# Fitting a helical minibinder to the protease Prp

How does a small protein hold on to a surface that offers mostly short, nonpolar side chains? That is the problem at this site on Prp, a ribosomal processing cysteine protease from Synergistales. Its helices present glycines and alanines among valines, leucines and isoleucines, with a scattering of polar groups. A binder has to cover that uneven ground while accommodating the polar atoms.

The target sequence, possibly one domain of the protein: MTEISVGLKDGKKVALVAAGHTGFSGRGSDVVCAGVSALVQALFYGFQEVLKEKGLRSAIDGEKTKMSLDWSACPSQAGDVIAETVIGSLKEIARVYPDHVRILEVHVNELDF

Our starting minibinder, 85 residues long: SEEELLEFFKYLLKTFKEFFTDDEIDEFFDEVLSANSPEEFLEALESFIEEDDDDEEIKEIKKIIKIFLKMMKRAKKQLEELENQ

All structures and binding effects here are model predictions, not experimental findings.

The binder meets the target mainly through helices 1 and 4. We compare each mutant with the parent, meaning the best design up to that point.

## 1. Q78A and L79M

With Q78A and L79M, predicted binding improves over the parent. Both sit late in helix 4 and keep their partners: binder position 78 touches target V81, and position 79 touches target A78 and V81. A small alanine and a flexible methionine may suit this nonpolar patch better, though we cannot separate their contributions. This mutant becomes the parent.

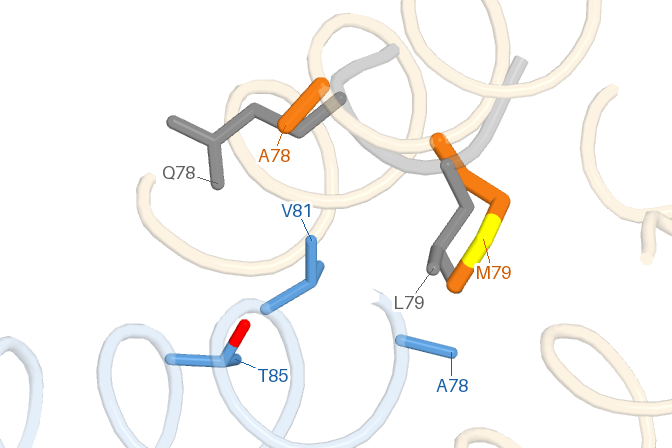
Q78A and L79M beside target A78, V81 and T85, with old side chains in gray, new ones in orange and target residues in blue. In every panel, a dashed line is a polar contact in that particular model; a bond that most other predictions lack is treated as absent in the text.

## 2. L12I and T15V

Per the model, binding after L12I and T15V moves downward. In helix 1, leucine 12 reaches target A38, L39 and A42, whereas isoleucine reaches only A42. Valine 15 keeps the threonine's contacts with target A38 and Q41. Both newcomers branch close to the backbone, and the lost reach at 12 is a plausible cause. We keep the parent.

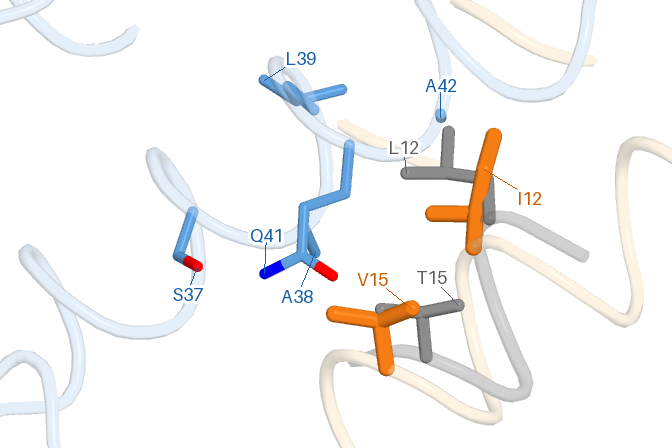
L12I and T15V with target A38, L39, Q41 and A42.

## 3. F19A and E60Q

Benchmarked against the parent, the mutant carrying F19A and E60Q ranks lower for predicted binding. The binder's F19 ring, in helix 1, covers target G23, A34 and S37; alanine merely grazes G28 and A34. In helix 4, glutamine 60 still meets target V31 but lacks the glutamate's hydrogen bond to target Y97. Either loss could matter, and neither substitution is retained.

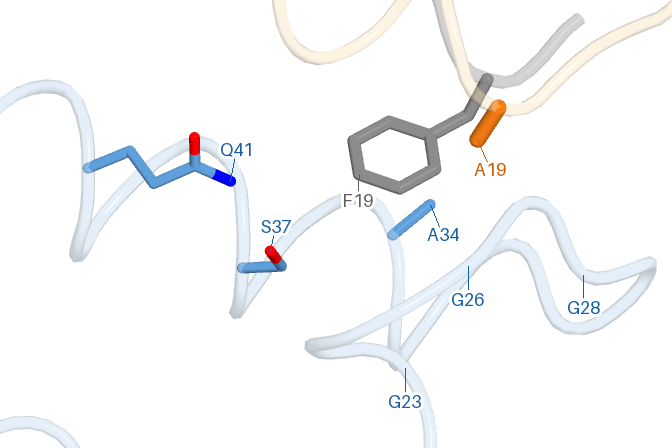
F19A with target G23, G28, A34 and S37.

## 4. F16M and E60P

With F16M and E60P, the modelled grip on the target is far looser than before. Binder F16 spreads from helix 1 across target V31, A34, G35 and A38, small residues that leave room for a ring. Methionine retains only A34. Proline 60 stays against target V31, but gives up the bond to Y97 and may also strain helix 4. The parent stands.

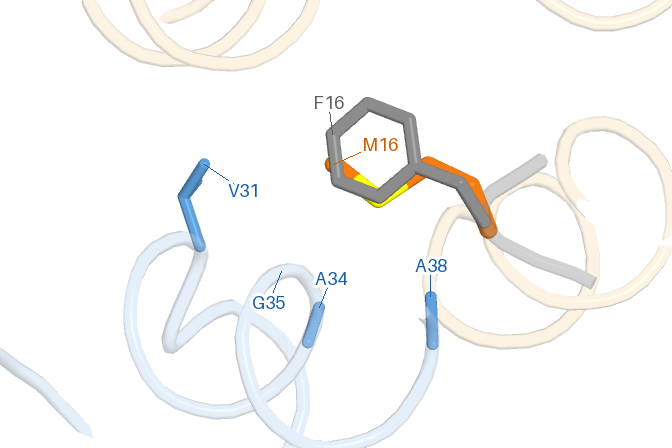
F16M with target V31, A34, G35 and A38.

## 5. F8I and M79F

The model's output for F8I with M79F is essentially unaltered binding. Binder F8, in helix 1, touches target A42, I82, T85 and V86; isoleucine keeps I82 and otherwise shifts to G46 and V50. Phenylalanine 79 adds target I82 to the methionine's partners. A ring gained on one helix might offset a ring lost from the other, but that is an inference. We stay with the parent.

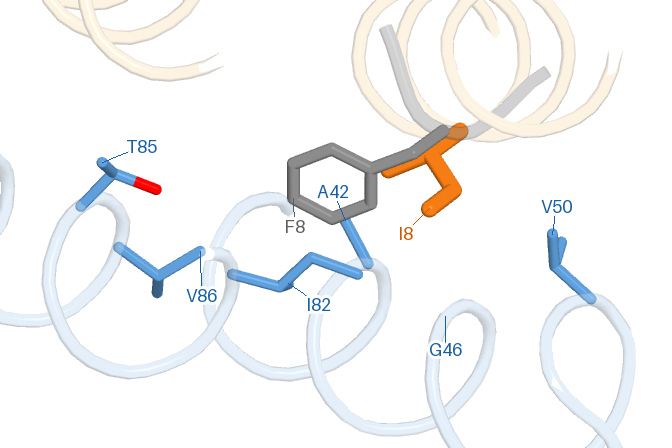
F8I with target A42, G46, V50, I82, T85 and V86.

## 6. E7A and I64V

With E7A and I64V, predicted binding deteriorates versus the parent. Binder E7, in helix 1, hydrogen-bonds to target Y45 and lies against V50; alanine only brushes Y45. In helix 4, shortening isoleucine 64 to valine trades target I93 and Y97 for V31. Both side chains may now be too short for their original partners, and we discard the pair.

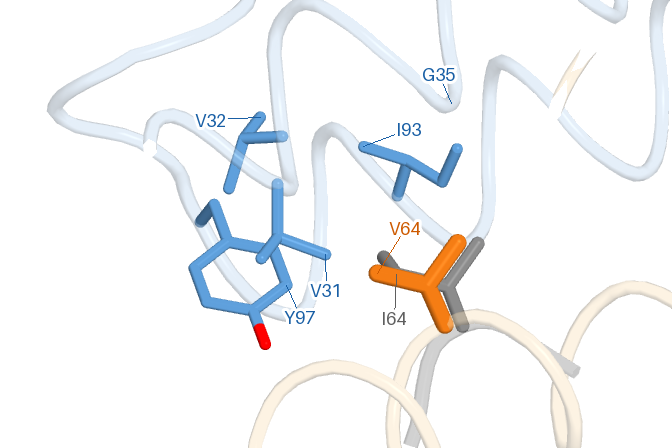
I64V with target V31, I93 and Y97.

## 7. E4Q

According to the model, binding after E4Q alone moves downward. This residue, early in helix 1, keeps its contact with target V50 and even gains a hydrogen bond to that residue's backbone. So the contacts do not explain the decline, and an added hydrogen bond is no guarantee of progress. The glutamate stays.

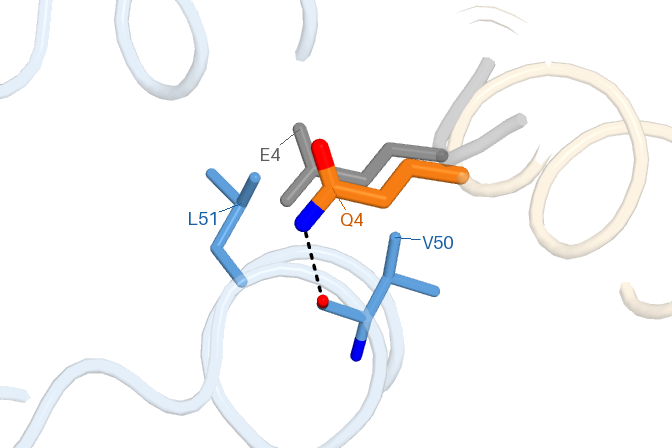
E4Q with target V50 and L51.

## 8. M71H

Set against the parent, the M71H mutant ranks higher for predicted binding. Methionine 71, in helix 4, rests against target T85, G88 and S89. Histidine preserves that footprint and adds hydrogen bonds to the target's G88 backbone and to E92. Binder K70 also settles against target E92.

This substitution comes alone, so it earns the credit. The likely reason is that histidine offers both a flat surface and polar nitrogens to a partly polar patch. We carry it forward.

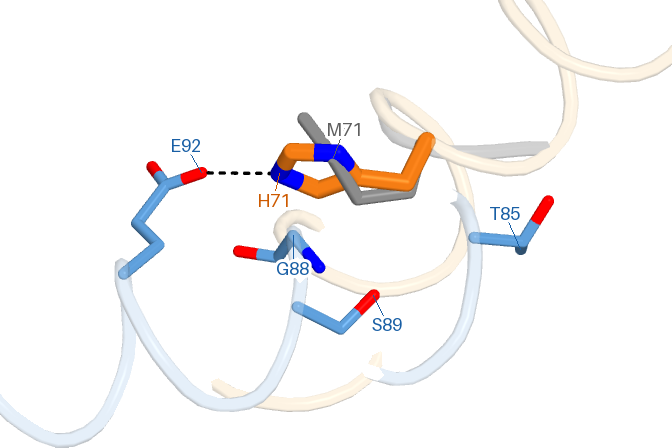
M71H with target T85, G88, S89 and E92.

## 9. E60N and K70L

With E60N and K70L, both in helix 4, the expected grip is looser than the parent's. Asparagine 60 scarcely reaches target V31, which the glutamate touches. Leucine 70 cannot form the lysine's salt bridge to target E92 and has no lasting partner on the target. Binder H71 loses its bond to E92 as well. Disruption of this polar cluster is a reasonable suspect, although position 60 may contribute. The parent remains.

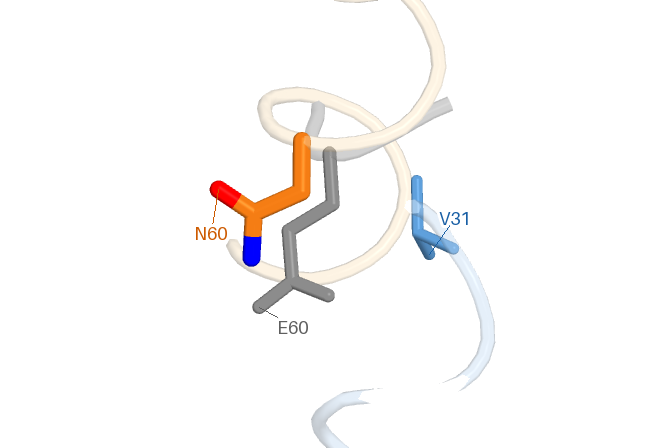
E60N with target V31.

## 10. L82I and E83D

For L82I with E83D, the model reports improved binding. Near the end of helix 4, binder position 82 touches target Q77 as either leucine or isoleucine, and neither acid at 83 has a persistent target contact. Binder K70 also lies less snugly against target E92. These contacts offer no explanation for the gain. Both substitutions enter the new parent.

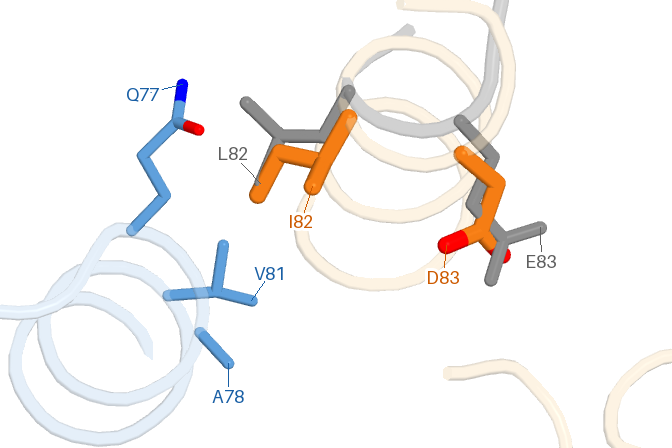
L82I and E83D near target Q77, A78 and V81.

## 11. L12I and F68M

With L12I and F68M, computed binding falls below the parent's. Isoleucine 12 again lets go of target A38 and L39, keeping only A42. In helix 4, methionine 68 retains the phenylalanine's partners, target G35 and L39. The contacts point toward position 12, though this pair alone cannot settle it. We keep neither.

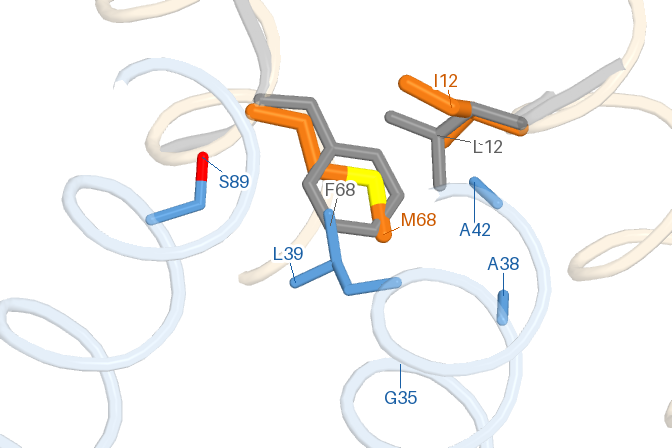
L12I and F68M with target G35, A38, L39 and A42.

## 12. E56K and A75G

Per the model, binding after E56K and A75G moves neither up nor down to any clear degree. Position 56, in helix 4, reverses its charge but has no regular target contact in either form. Further along, glycine 75 removes the methyl group resting on target T85 and only skims V81 and T85. That contact may be worth little. The parent is unchanged.

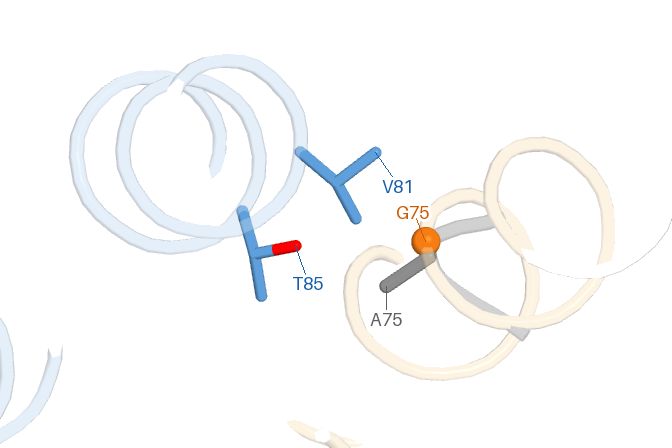
A75G with target V81 and T85.

## 13. V32I and F68M

Compared with the parent, the mutant with V32I and F68M ranks about equally for predicted binding. Binder position 32, in helix 2, stays clear of the target, while methionine 68 again meets target G35 and L39. So methionine seems tolerable here, which strengthens the case against L12I in mutant 11. We retain the parent.

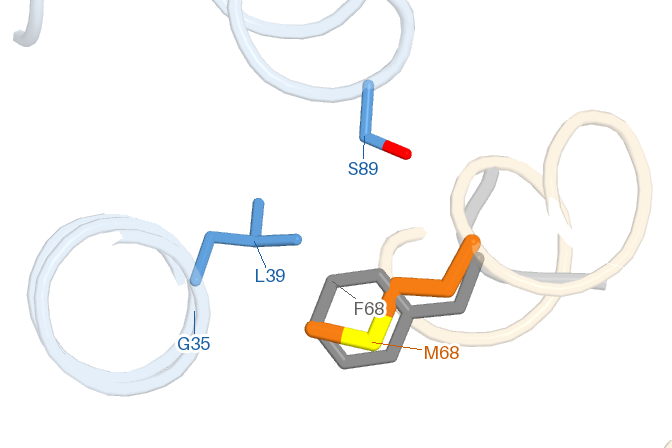
F68M with target G35, L39 and S89.

## 14. E50N and I61V

With E50N and I61V, the predicted grip is hardly tighter or looser than before. Binder position 50, in helix 3, engages the target with neither side chain. Valine 61, in helix 4, still reaches target V31, while binder I64 shifts from target I93 toward V31. Nonpolar cover of V31 persists, perhaps explaining the level result. Neither substitution goes forward.

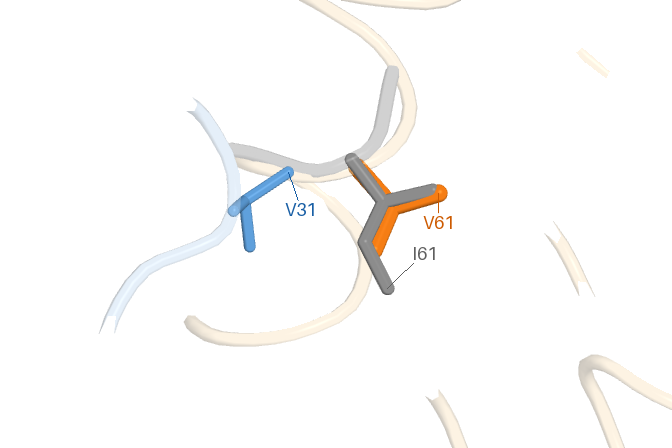
I61V with target V31.

## 15. I61V

The model's verdict on I61V alone is virtually unaltered binding. Valine is a carbon smaller than isoleucine and keeps the contact with target V31, so the extra carbon appears dispensable. The parent keeps its isoleucine.

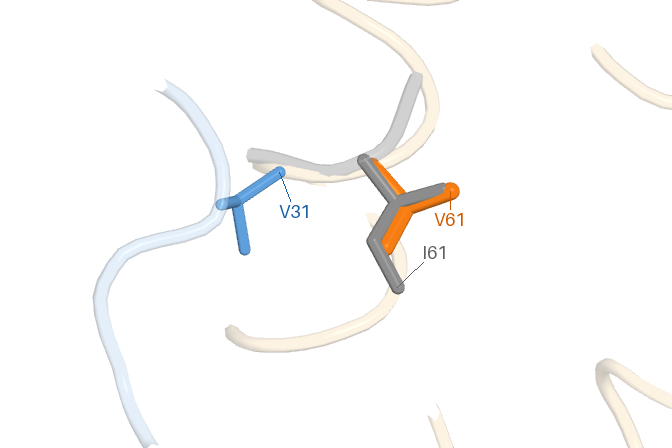
The lone I61V substitution with target V31.

## 16. L12P and I82E

With L12P and I82E, predicted binding deteriorates sharply versus the parent. Proline 12 touches target A38 and A42 but loses L39, and binder F16 slips off target A38. Lacking a backbone NH, proline probably distorts helix 1. Glutamate at binder position 82 still meets target Q77, although binder M79 loses target A78. The proline is the likelier cause, without being isolated. We drop both.

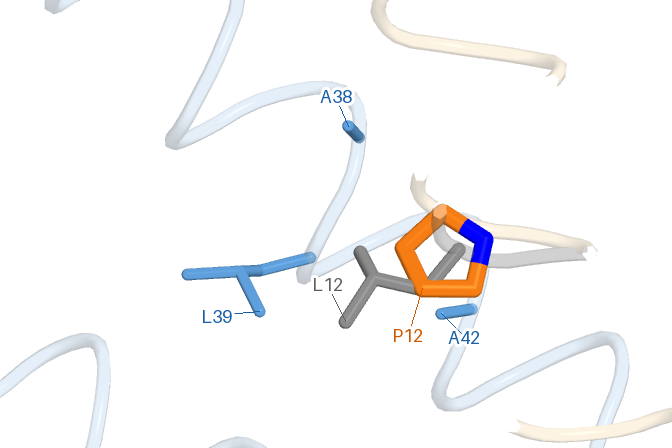
L12P with target A38, L39 and A42.

## 17. A75G

In the model, binding after A75G alone stays roughly level. Alanine's contact with target T85 again gives way to a glancing approach to V81 and T85. This supports the idea that the methyl group contributes little, and the parent stands.

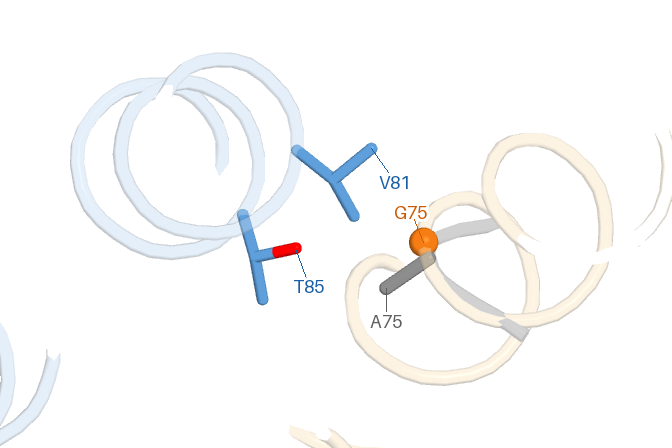
The lone A75G substitution with target V81 and T85.

## What this target wants

The best design overall is mutant 10, carrying M71H, Q78A, L79M, L82I and E83D. Its predicted binding is far better than the starting design's, and the model is confident of its interface.

Its sequence: SEEELLEFFKYLLKTFKEFFTDDEIDEFFDEVLSANSPEEFLEALESFIEEDDDDEEIKEIKKIIKIFLKHMKRAKKAMEEIDNQ

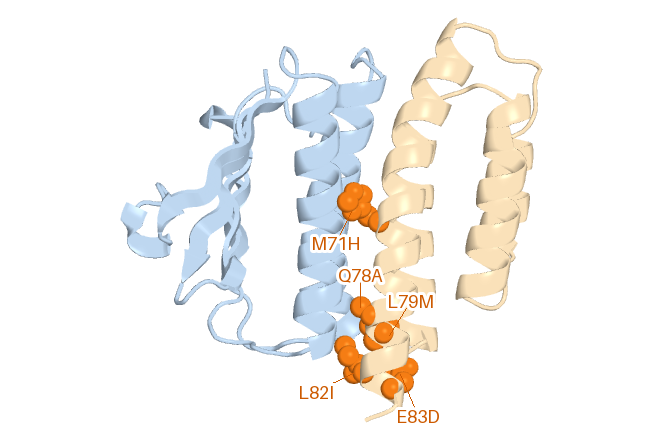
The whole final complex, with the target pale blue, the binder pale orange and side chains that differ from the start as orange spheres.

The predictions favor broad nonpolar coverage of the target helix running through V31, G35, A38, L39 and A42. On the binder, that means leucine at 12 and aromatic rings at 16 and 19, supported by F8 and Y11, with isoleucine 64 reaching target I93 and Y97. Much of this evidence comes from paired substitutions, so individual roles remain inferred.

Around that core, the predictions favor specific polar partners. Binder H71, bonded to target G88 and E92, is the clearest single gain. K70 bridging to target E92 and E7 bonding to target Y45 also look worth keeping, as does E4, for reasons the contacts leave open. Late in helix 4, the favored combination is binder A78, M79, I82 and D83.

There appears to be latitude for valine at binder position 61, methionine at 68 and glycine at 75. What the predictions advise against is proline in the contacting helices, isoleucine at 12, and shortening side chains until they lose their partners. Every mutant that replaces binder E60 also fares worse, though always alongside another substitution, so glutamate remains the cautious choice there.